Mutating a minibinder against an Aureimonas type VI secretion protein

Target sequence: MRDVTLSRRSLLALGLLLPVAGCSLLKKDPPLAKEIEIKKPADGAKIDFLATASPLVNPGRDGVPSPISVRLYILSSPDLFTEANFFELWEKDEATLGATLLGKKELFMTPSDVQRISAPLAPDALAVGVTVGFEEFQKAKWRAIIPLQGEKTLKIRAKIDSESVTLGPQDD

Starting binder, 66 residues: MLFVAFILSLNQEELASAEIEAPFEEALRRAKRLARKPRRRQPVNAYILKVGTPIIVKYLRPEEIQ

The two are predicted to dock like this:
């Protein structure tokens, strides 16, 4: 039996009179499979950030893989990050992100490179974003973002392929 | 201005890198010097990136490194 109800949940609340008990029918297709709660970090929380670049990363017009710039952002809100275009984030990131920008780190990676950094998470952090300066940015998936869920240590990996970046668990 | 130079083999394996704080023309000269080191004994690709911009600001093919 899944108890997905209480606070945030506010909802739905599956009826009290149904405690129903009995239950069996209602378990057929529970509403949402899971609920993600965004939470500020605990005191002393940190990020363990792993970046891996494909051997085929960042081909230019000549098709040859080439070095890439990568930026890690610690943010108090994801909205400005996700709404900005490529040049707003790369050329004017501090102005574009404004007060939501809590921390920034820039890495330079060659094909096949692997880099790991660790940094404290600011107390007001609610998301971590990554941008990658692909030469062919117009067709690339050049950014990714993940919300924080109160982790004491956020262990994430930026997987940088030819013209895309994804954020996910380090064991993925 | 701050630049990073990467010297890569033709298989794009990193052979050398350097941070260079200088005007671009000087950074270019230093990157070419890094690329020409006699002990390499192989052709290389050289890339110069400007810190804070997304795009490689100079790419030098092996024939441009003399």
């Amino acid at each position: 039996m899944r108890d997905v109800t209480l606070s945030r949940r506010s909802l739905l609340a599956l009826g009290l009179l149904l405690p129903v008990a009995g239950c069996s029918l209602l378990k057929k297709d529970p509403p949402l499979a899971k609920e993600i709660e965004i939470k500020k970090p605990a005191d002393g929380a940190k990020i363990d950030f792993l970046a891996t670049a494909s051997p085929l990363v960042n081909p230019g017009r000549d098709g040859v893989p080439s070095p890439i710039s990568v930026r890690l952002y610690i943010l108090s809100s994801p909205d400005l990050f996700t709404e900005a275009n490529f040049f707003e984030l790369w050329e004017k990131d501090e102005a574009t992100l404004g007060a939501t920008l809590l921390g920034k780190k820039e890495l330079f990676m060659t094909p096949s490179d692997v880099q790991r950094i660790s940094a404290p998470l600011a107390p007001d952090a609610l998301a971590v974003g990554v941008t990658v300066g692909f030469e062919e940015f117009q067709k690339a998936k050049w950014r990714a973002i993940i919300p924080l869920q109160g982790e004491k240590t956020l262990k994430i990996r930026a997987k940088i392929d030819s013209e895309s970046v994804t954020l996910g668990p380090q064991d993925d | 201005m701050l630049f990073v130079a990467f010297i890569l083999s033709l298989n794009q394996e990193e052979l050398a890198s350097a941070e260079i704080e200088a005007p671009f023309e000087e950074a270019l000269r230093r990157a070419k010097r890094l690329a020409r080191k006699p002990r390499r004994r192989q052709p290389v690709n050289a890339y110069i990136l400007k810190v804070g911009t997304p795009i490689i600001v100079k790419y030098l093919r092996p024939e441009e490194i003399q």

The site on the target draws on loops, strands and helices. One stretch runs from the loop residues Asp62, Val64, Pro65, Ser66 and Pro67 into a strand bearing Ile68, Ser69 and Arg71. Another strand carries Glu106, Phe108 and Met109, followed by Thr110 and Pro111 in a loop. Helices supply Phe86, Phe87, Trp90, Glu91 and Phe137, and a further loop adds Gly133, Phe134 and Glu135.

Every structure and every effect on binding described here is predicted by computation, and none is measured. Each step mutates the parent, meaning the best design so far, and is compared with it. The first parent is the starting binder, which the prediction cannot place on the target with any confidence.

Step 1. The binder receives histidine in place of Tyr47 and phenylalanine in place of Leu49, both in its third strand. With the parent unplaced, neither old residue has known contacts. The pair is predicted to be damaging and is dropped. The variant has no dependable position on the target either, so there is no interface to explain the loss and no way to divide it between the mutations.

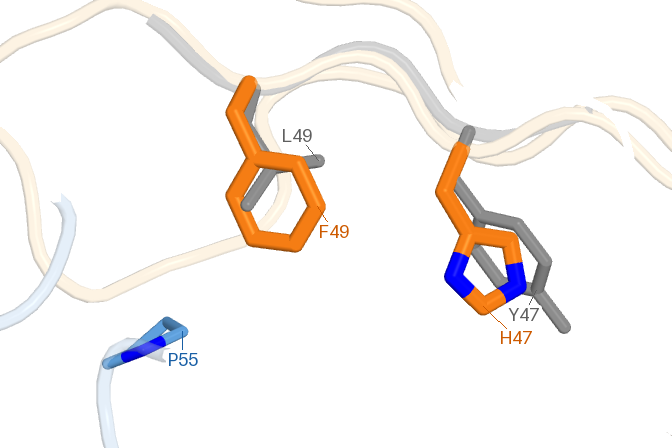
Histidine 47 and phenylalanine 49 near target Pro55, with the old binder laid onto the new pose, old side chains in gray, new ones in orange and target residues in blue. The close-ups each come from a single predicted structure, whose polar contacts are dashed; some don't hold up in repeat predictions, and the text doesn't count them.

Step 2. Tyrosine goes in place of binder Pro54, a loop residue with no established partner. The variant is expected to be a weaker binder, and the parent stays. Exchanging proline for a large aromatic residue frees the backbone and adds surface, but the placement remains uncertain and offers no explanation.

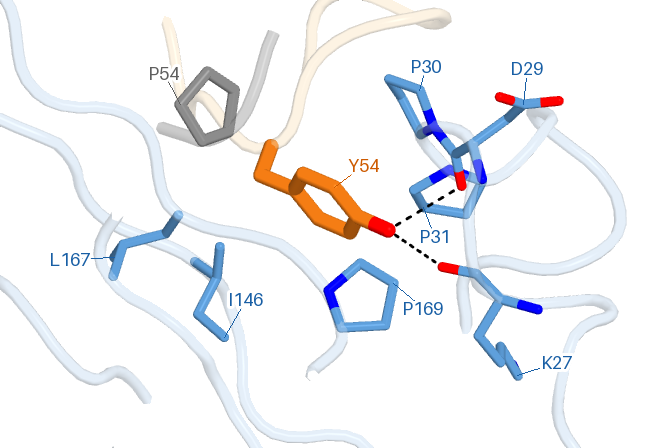
Tyrosine in place of Pro54, with the old binder laid onto the new pose and target residues including Pro30, Pro31, Ile146 and Leu167 drawn.

Step 3. The same binder loop takes phenylalanine in place of Gly52 and aspartate in place of Ile56. Neither original residue can be assigned a contact. The result is a predicted loss, and both mutations are discarded. One removes a flexible glycine and the other puts a charge where a nonpolar group was, but without a settled complex the cause stays open.

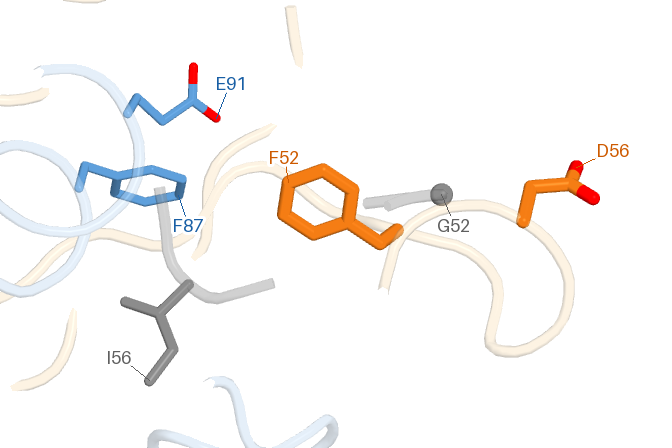
Phenylalanine 52 and aspartate 56 with target Phe87 and Glu91, the old binder laid onto the new pose.

Step 4. This step puts lysine in place of binder Glu14, in a loop, and phenylalanine in place of Leu49, again with no known contacts beforehand. The outcome is a large predicted gain, and the variant becomes the parent. The binder now has a defined position. Phe49 lies against target Pro67, Ile68, Ser69 and Phe108, while Lys14 rests on target Thr110. An aromatic ring plausibly suits the largely nonpolar patch formed by a proline and another phenylalanine. However, Phe49 gave no such result alongside His47 in step 1, and Lys14 is not tested alone, so the credit belongs to the pair.

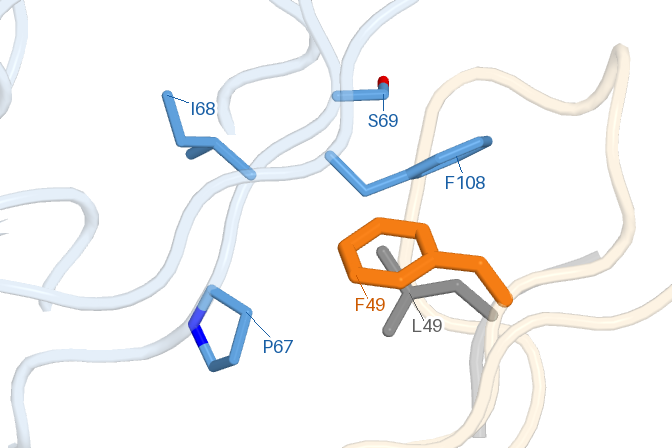
Phenylalanine in place of Leu49, with target Pro67, Ile68, Ser69 and Phe108.

Step 5. Tryptophan goes in place of binder Phe49, whose ring contacts target Pro67, Ile68, Ser69 and Phe108. This is expected to hurt severely, and Phe49 is kept. The binder can no longer be placed reliably. The likely reason is fit: tryptophan is also aromatic, but its double ring may be too wide for the space that phenylalanine occupies.

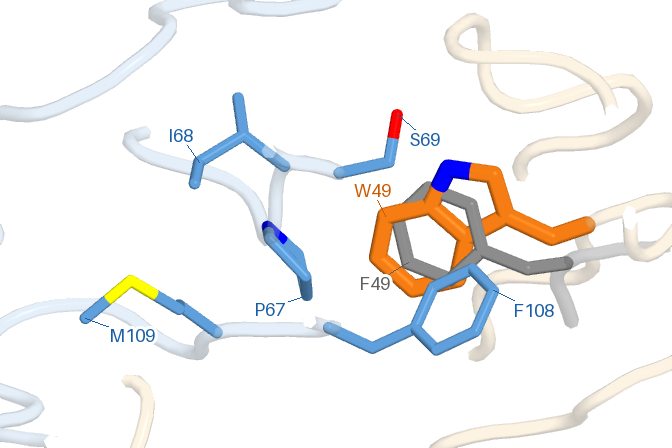
Tryptophan in place of Phe49, with target Pro67, Ile68, Ser69, Phe108 and Met109.

Step 6. The mutations are isoleucine in place of binder Leu8 and isoleucine in place of Pro54. Leu8, in the first strand, touches target Pro67 and Thr110. Pro54 sits against target Phe86 and Trp90, and its backbone forms a hydrogen bond with target Ser69. Together the changes are predicted to be highly damaging and are not carried forward. The defined pose disappears. Both positions remain nonpolar, which suggests that shape matters: isoleucine branches closer to the backbone than leucine and lacks the ring of proline. Either mutation could be responsible.

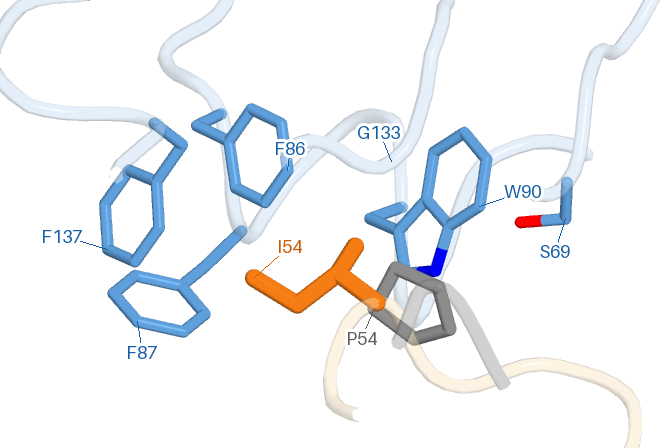
Isoleucine in place of Pro54, with target residues including Ser69, Phe86, Phe87 and Trp90.

Step 7. The binder takes leucine in place of Phe49 and threonine in place of Ile56. Phe49 covers the patch around target Pro67 and Phe108, whereas the loop residue Ile56 only grazes target Ser66 and Pro67. A weaker binder is expected, so the parent stands. Leu49 still reaches Pro67 and Phe108 but loses Ile68 and Ser69, and Thr56 just brushes Pro67. A new salt bridge between binder Arg61 and target Asp62 does not make up the difference. Leucine probably underfills the patch, although the threonine may share the blame.

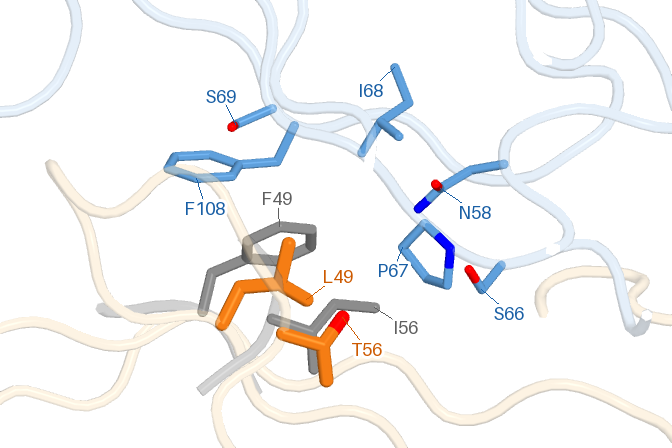
Leucine 49 and threonine 56, with target residues including Ser66, Pro67, Ile68, Ser69 and Phe108.

Step 8. Asparagine goes in place of binder Pro54, which contacts target Phe86 and Trp90 and makes the backbone hydrogen bond to Ser69. The predicted loss is large, and proline stays. Asn54 still touches Trp90 and forms hydrogen bonds with target Arg71 and the backbone of Trp90, but the Ser69 bond and the Phe86 contact are gone. New hydrogen bonds need not be a net benefit, since polar groups give up water to make them. Proline probably serves both by holding the loop in shape and by offering a compact nonpolar ring to the aromatic residues.

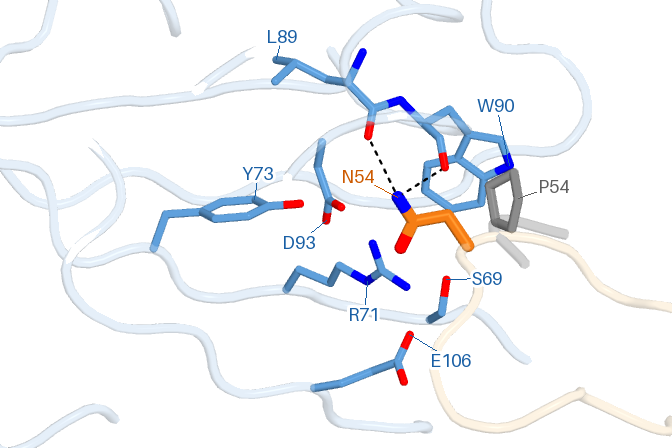
Asparagine in place of Pro54, with target residues including Ser69, Arg71, Trp90 and Glu106.

Step 9. The binder gets phenylalanine in place of Val51 and leucine in place of Ile56. Val51, in the loop, leans on target Phe108, and Ile56 has only marginal contact with Ser66 and Pro67. The pair is predicted to be tolerated, with no clear benefit, and is not adopted. Phe51 touches target Glu106 as well as Phe108, Leu56 has no lasting partner, and binder Pro54 loses its contact with Phe86. There seems to be room for a larger residue at 51, though the added contact may be offset by those lost.

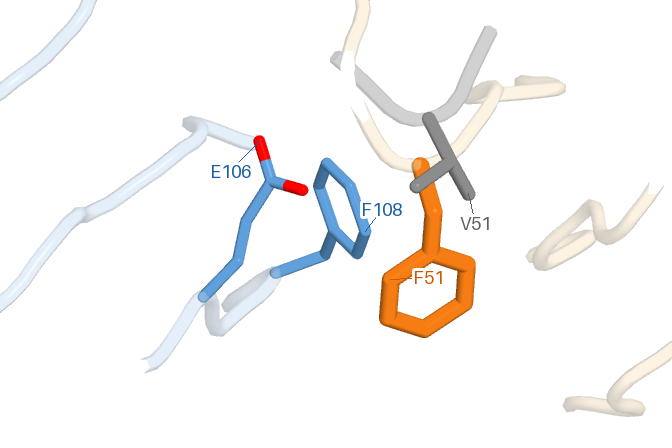
Phenylalanine in place of Val51, with target Glu106 and Phe108.

Step 10. Arginine goes in place of binder Tyr59, a fourth-strand residue in faint contact with target Asp62. Predicted binding is essentially unchanged, and the parent is retained. Arg59 does form a salt bridge with Asp62. The charges are complementary, but such a pair often contributes little when water competes for both partners, which may be the case here.

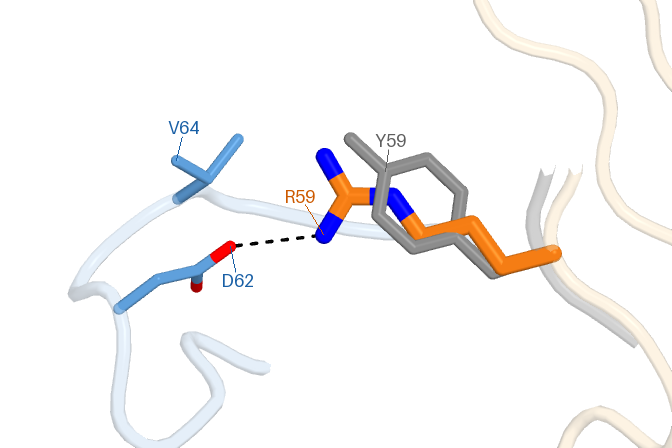
Arginine in place of Tyr59, with target Asp62 and Val64.

Step 11. The mutation is tyrosine in place of binder Leu8, which lies against target Pro67 and Thr110. A much weaker binder is expected, and Leu8 stays. The prediction no longer settles on a pose. The long, rigid ring of tyrosine may not fit where leucine does. Taken with the isoleucine of step 6, which was not tested alone, this suggests a position sensitive to side-chain shape.

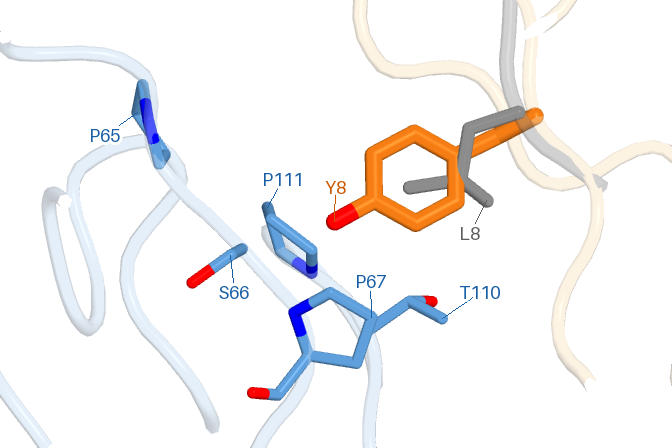
Tyrosine in place of Leu8, with target Pro65, Ser66, Pro67, Thr110 and Pro111.

Step 12. This variant has glutamate in place of binder Gln12 and leucine in place of Phe49. Gln12, in a loop, touches target Val64 and forms a hydrogen bond with the backbone of Pro65, while Phe49 contacts Pro67, Ile68, Ser69 and Phe108. The combination is predicted to be very damaging and is set aside. No trustworthy pose remains. Leu49 kept a pose in step 7, so the glutamate plausibly adds to the harm. It cannot donate a hydrogen bond to a backbone carbonyl as glutamine can, and it brings a negative charge to a nonpolar spot close in sequence to target Asp62.

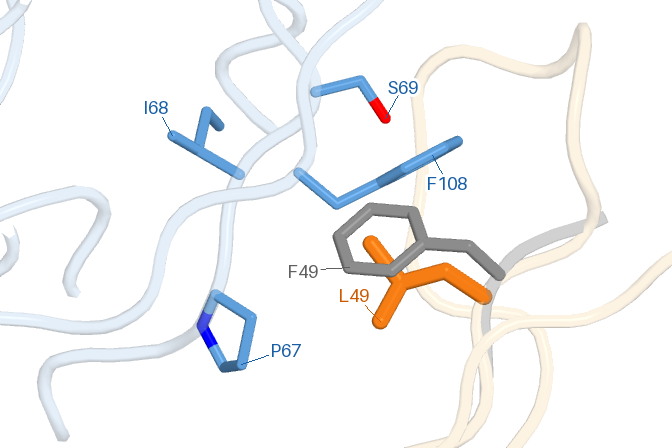
Leucine in place of Phe49, with target Pro67, Ile68, Ser69 and Phe108.

Step 13. The binder receives tyrosine in place of Phe49 and asparagine in place of Ile55. Phe49 occupies its patch by target Pro67 and Phe108, and the loop residue Ile55 skims target Gly133, Phe134 and Glu135. A large predicted loss follows, and neither mutation is kept. The binder's position becomes uncertain again. Both changes add polarity: the tyrosine hydroxyl may lack room or a partner, and asparagine removes nonpolar surface from the loop. Their effects cannot be separated.

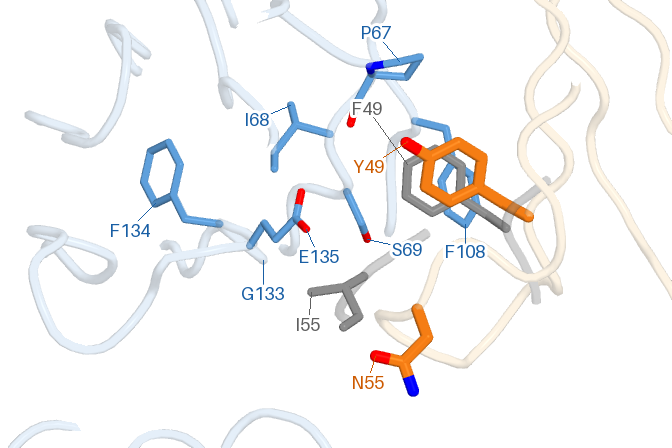
Tyrosine 49 and asparagine 55, with target Pro67, Ile68, Ser69, Phe108, Gly133, Phe134 and Glu135.

Step 14. Valine goes in place of binder Gln12, together with arginine in place of Tyr59. Gln12 contacts target Val64 and the Pro65 backbone, and Tyr59 is only just within reach of Asp62. The pair is predicted to be advantageous, and this variant is the new parent. Val12 nestles against target Pro65 and Pro111, and Arg59 again forms its salt bridge with Asp62. Because Arg59 alone made no clear difference in step 10, the valine probably drives the gain, at least with arginine present. A small nonpolar side chain seems to suit these prolines well enough to outweigh the lost hydrogen bond.

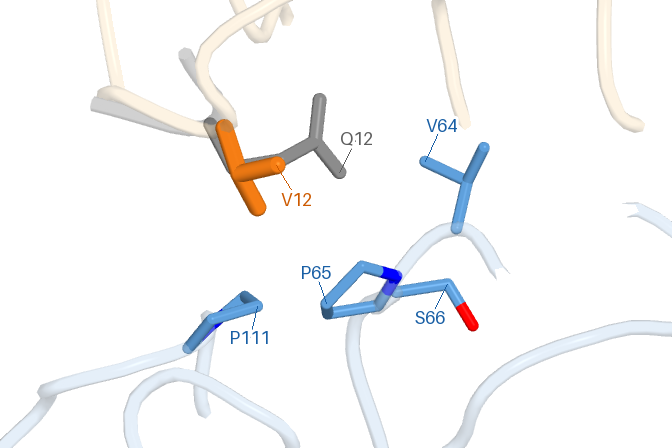
Valine in place of Gln12, with target Val64, Pro65, Ser66 and Pro111.

Step 15. Phenylalanine goes in place of binder Ile55, which in the current parent rests against target Glu135. This is expected to help greatly, and the mutation is carried forward. Phe55 keeps the Glu135 contact and also reaches target Phe86, Phe87 and Phe137. As the only change, it earns the credit. The likely reason is that its ring extends into an aromatic cluster that isoleucine does not reach, burying nonpolar surface on both proteins.

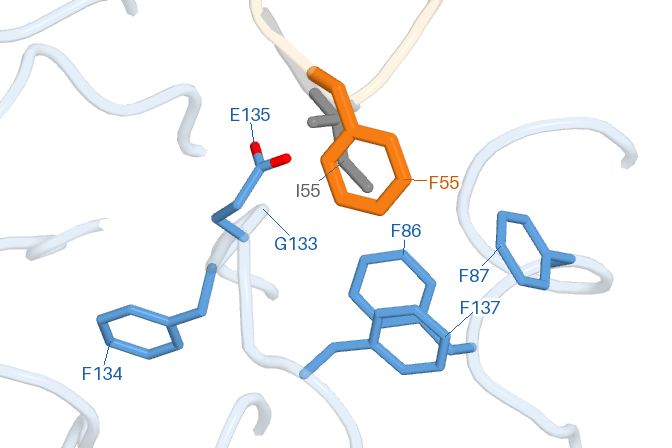
Phenylalanine in place of Ile55, with target Phe86, Phe87, Gly133, Phe134, Glu135 and Phe137.

Step 16. The mutations are tryptophan in place of binder Phe49 and methionine in place of Pro54. Phe49 still contacts target Pro67, Ile68, Ser69 and Phe108, and Pro54 still meets Phe86 and Trp90 with its backbone bonded to Ser69. The variant is expected to be a far weaker binder, and the parent is unchanged. Even with Val12 and Phe55 present, no reliable pose survives. Tryptophan alone had this effect in step 5 and could account for it again, so little can be concluded about methionine.

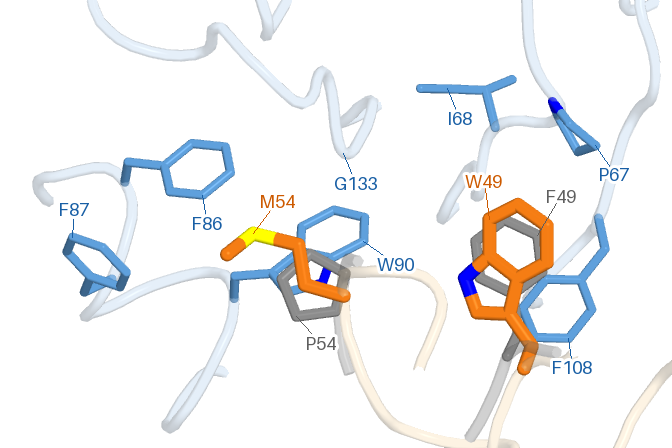
Methionine 54 and tryptophan 49, with target residues including Pro67, Ile68, Phe86, Trp90 and Phe108.

Step 17. The binder's first strand takes tyrosine in place of Val4 and tyrosine in place of Phe6. Val4 touches target Phe108, and Phe6 spans Pro67, Phe108 and Thr110. The outcome is a predicted loss, and both original residues stay. Tyr4 retains Phe108 and Tyr6 retains Phe108 and Thr110, but Tyr6 no longer meets Pro67, and binder Phe49 loses Ser69. The added bulk and hydroxyl groups may nudge the binder away from its close fit, though neither tyrosine can be singled out.

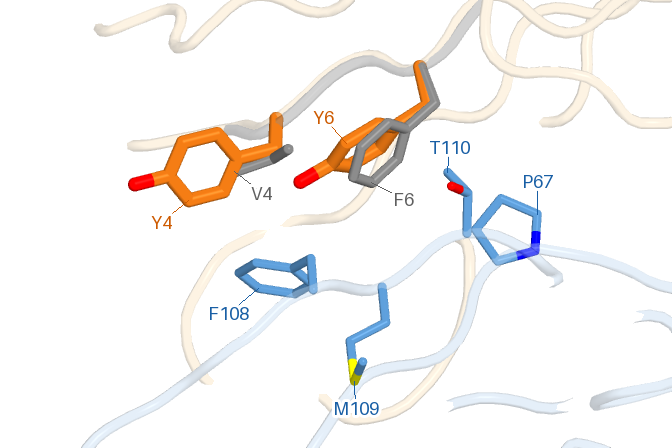
Tyrosines in place of Phe6 and Val4, with target Pro67, Phe108, Met109 and Thr110.

Step 18. Valine goes in place of binder Gly52, whose backbone forms hydrogen bonds with target Arg71 and Glu106. This is predicted to be severely damaging, and glycine is kept. The variant cannot be positioned with confidence. Glycine allows close approach and backbone angles that other residues resist, so a branched side chain probably either collides with the target or distorts the loop that makes these bonds.

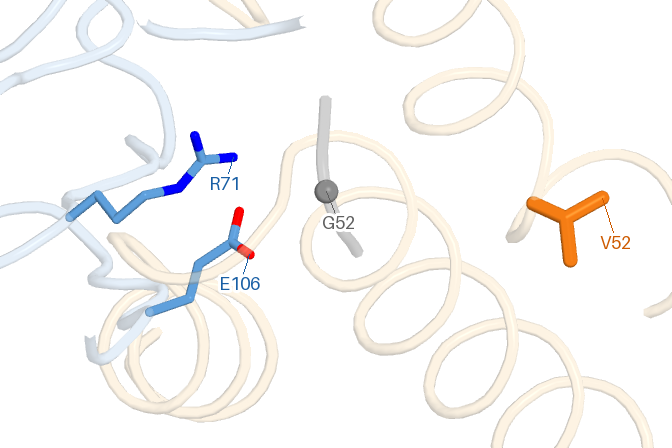
Valine in place of Gly52, with the variant laid onto the earlier design's pose and target Arg71 and Glu106 drawn.

The best design overall is the one from step 15. It differs from the start by Val12, Lys14, Phe49, Phe55 and Arg59, has a confidently predicted interface, and is expected to be a much stronger binder than the starting sequence.

Final binder: MLFVAFILSLNVEKLASAEIEAPFEEALRRAKRLARKPRRRQPVNAYIFKVGTPFIVKRLRPEEIQ

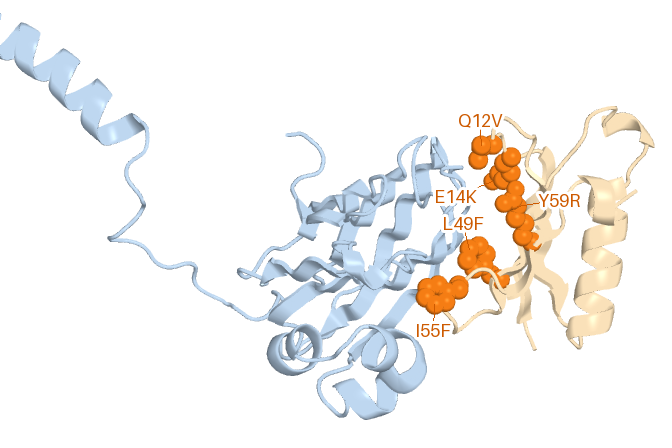
The whole final complex, with the target in pale blue, the binder in pale orange and the side chains that differ from the start as orange spheres.

The predictions favor a binder that covers two largely nonpolar regions of this target with closely fitted side chains. The first centers on target Pro67 and Phe108 and extends to Thr110. Here they favor phenylalanine at binder position 49, supported by Val4, Phe6, Leu8, Tyr47 and Val51, with Lys14 against Thr110 and a small nonpolar residue at 12 against Pro65 and Pro111. The second is the aromatic group of target Phe86, Phe87, Trp90 and Phe137, best met by proline at 54 and phenylalanine at 55. Glycine at 52 and proline at 54 also supply backbone hydrogen bonds, the former to target Arg71 and Glu106 and the latter to Ser69. Positions 51, 56 and 59 appear more forgiving, and the salt bridge to target Asp62 brings no clear predicted gain by itself.

The predictions argue most directly against tryptophan at 49, tyrosine at 8, asparagine at 54 and valine at 52. Less certainly, because these mutations were tested in pairs, they disfavor leucine or tyrosine at 49, tyrosines at 4 and 6, a negative charge at 12 and a polar residue at 55. Overall they favor extra bulk only where it reaches unused nonpolar surface, and they do not reward new polar contacts made at the expense of a close fit.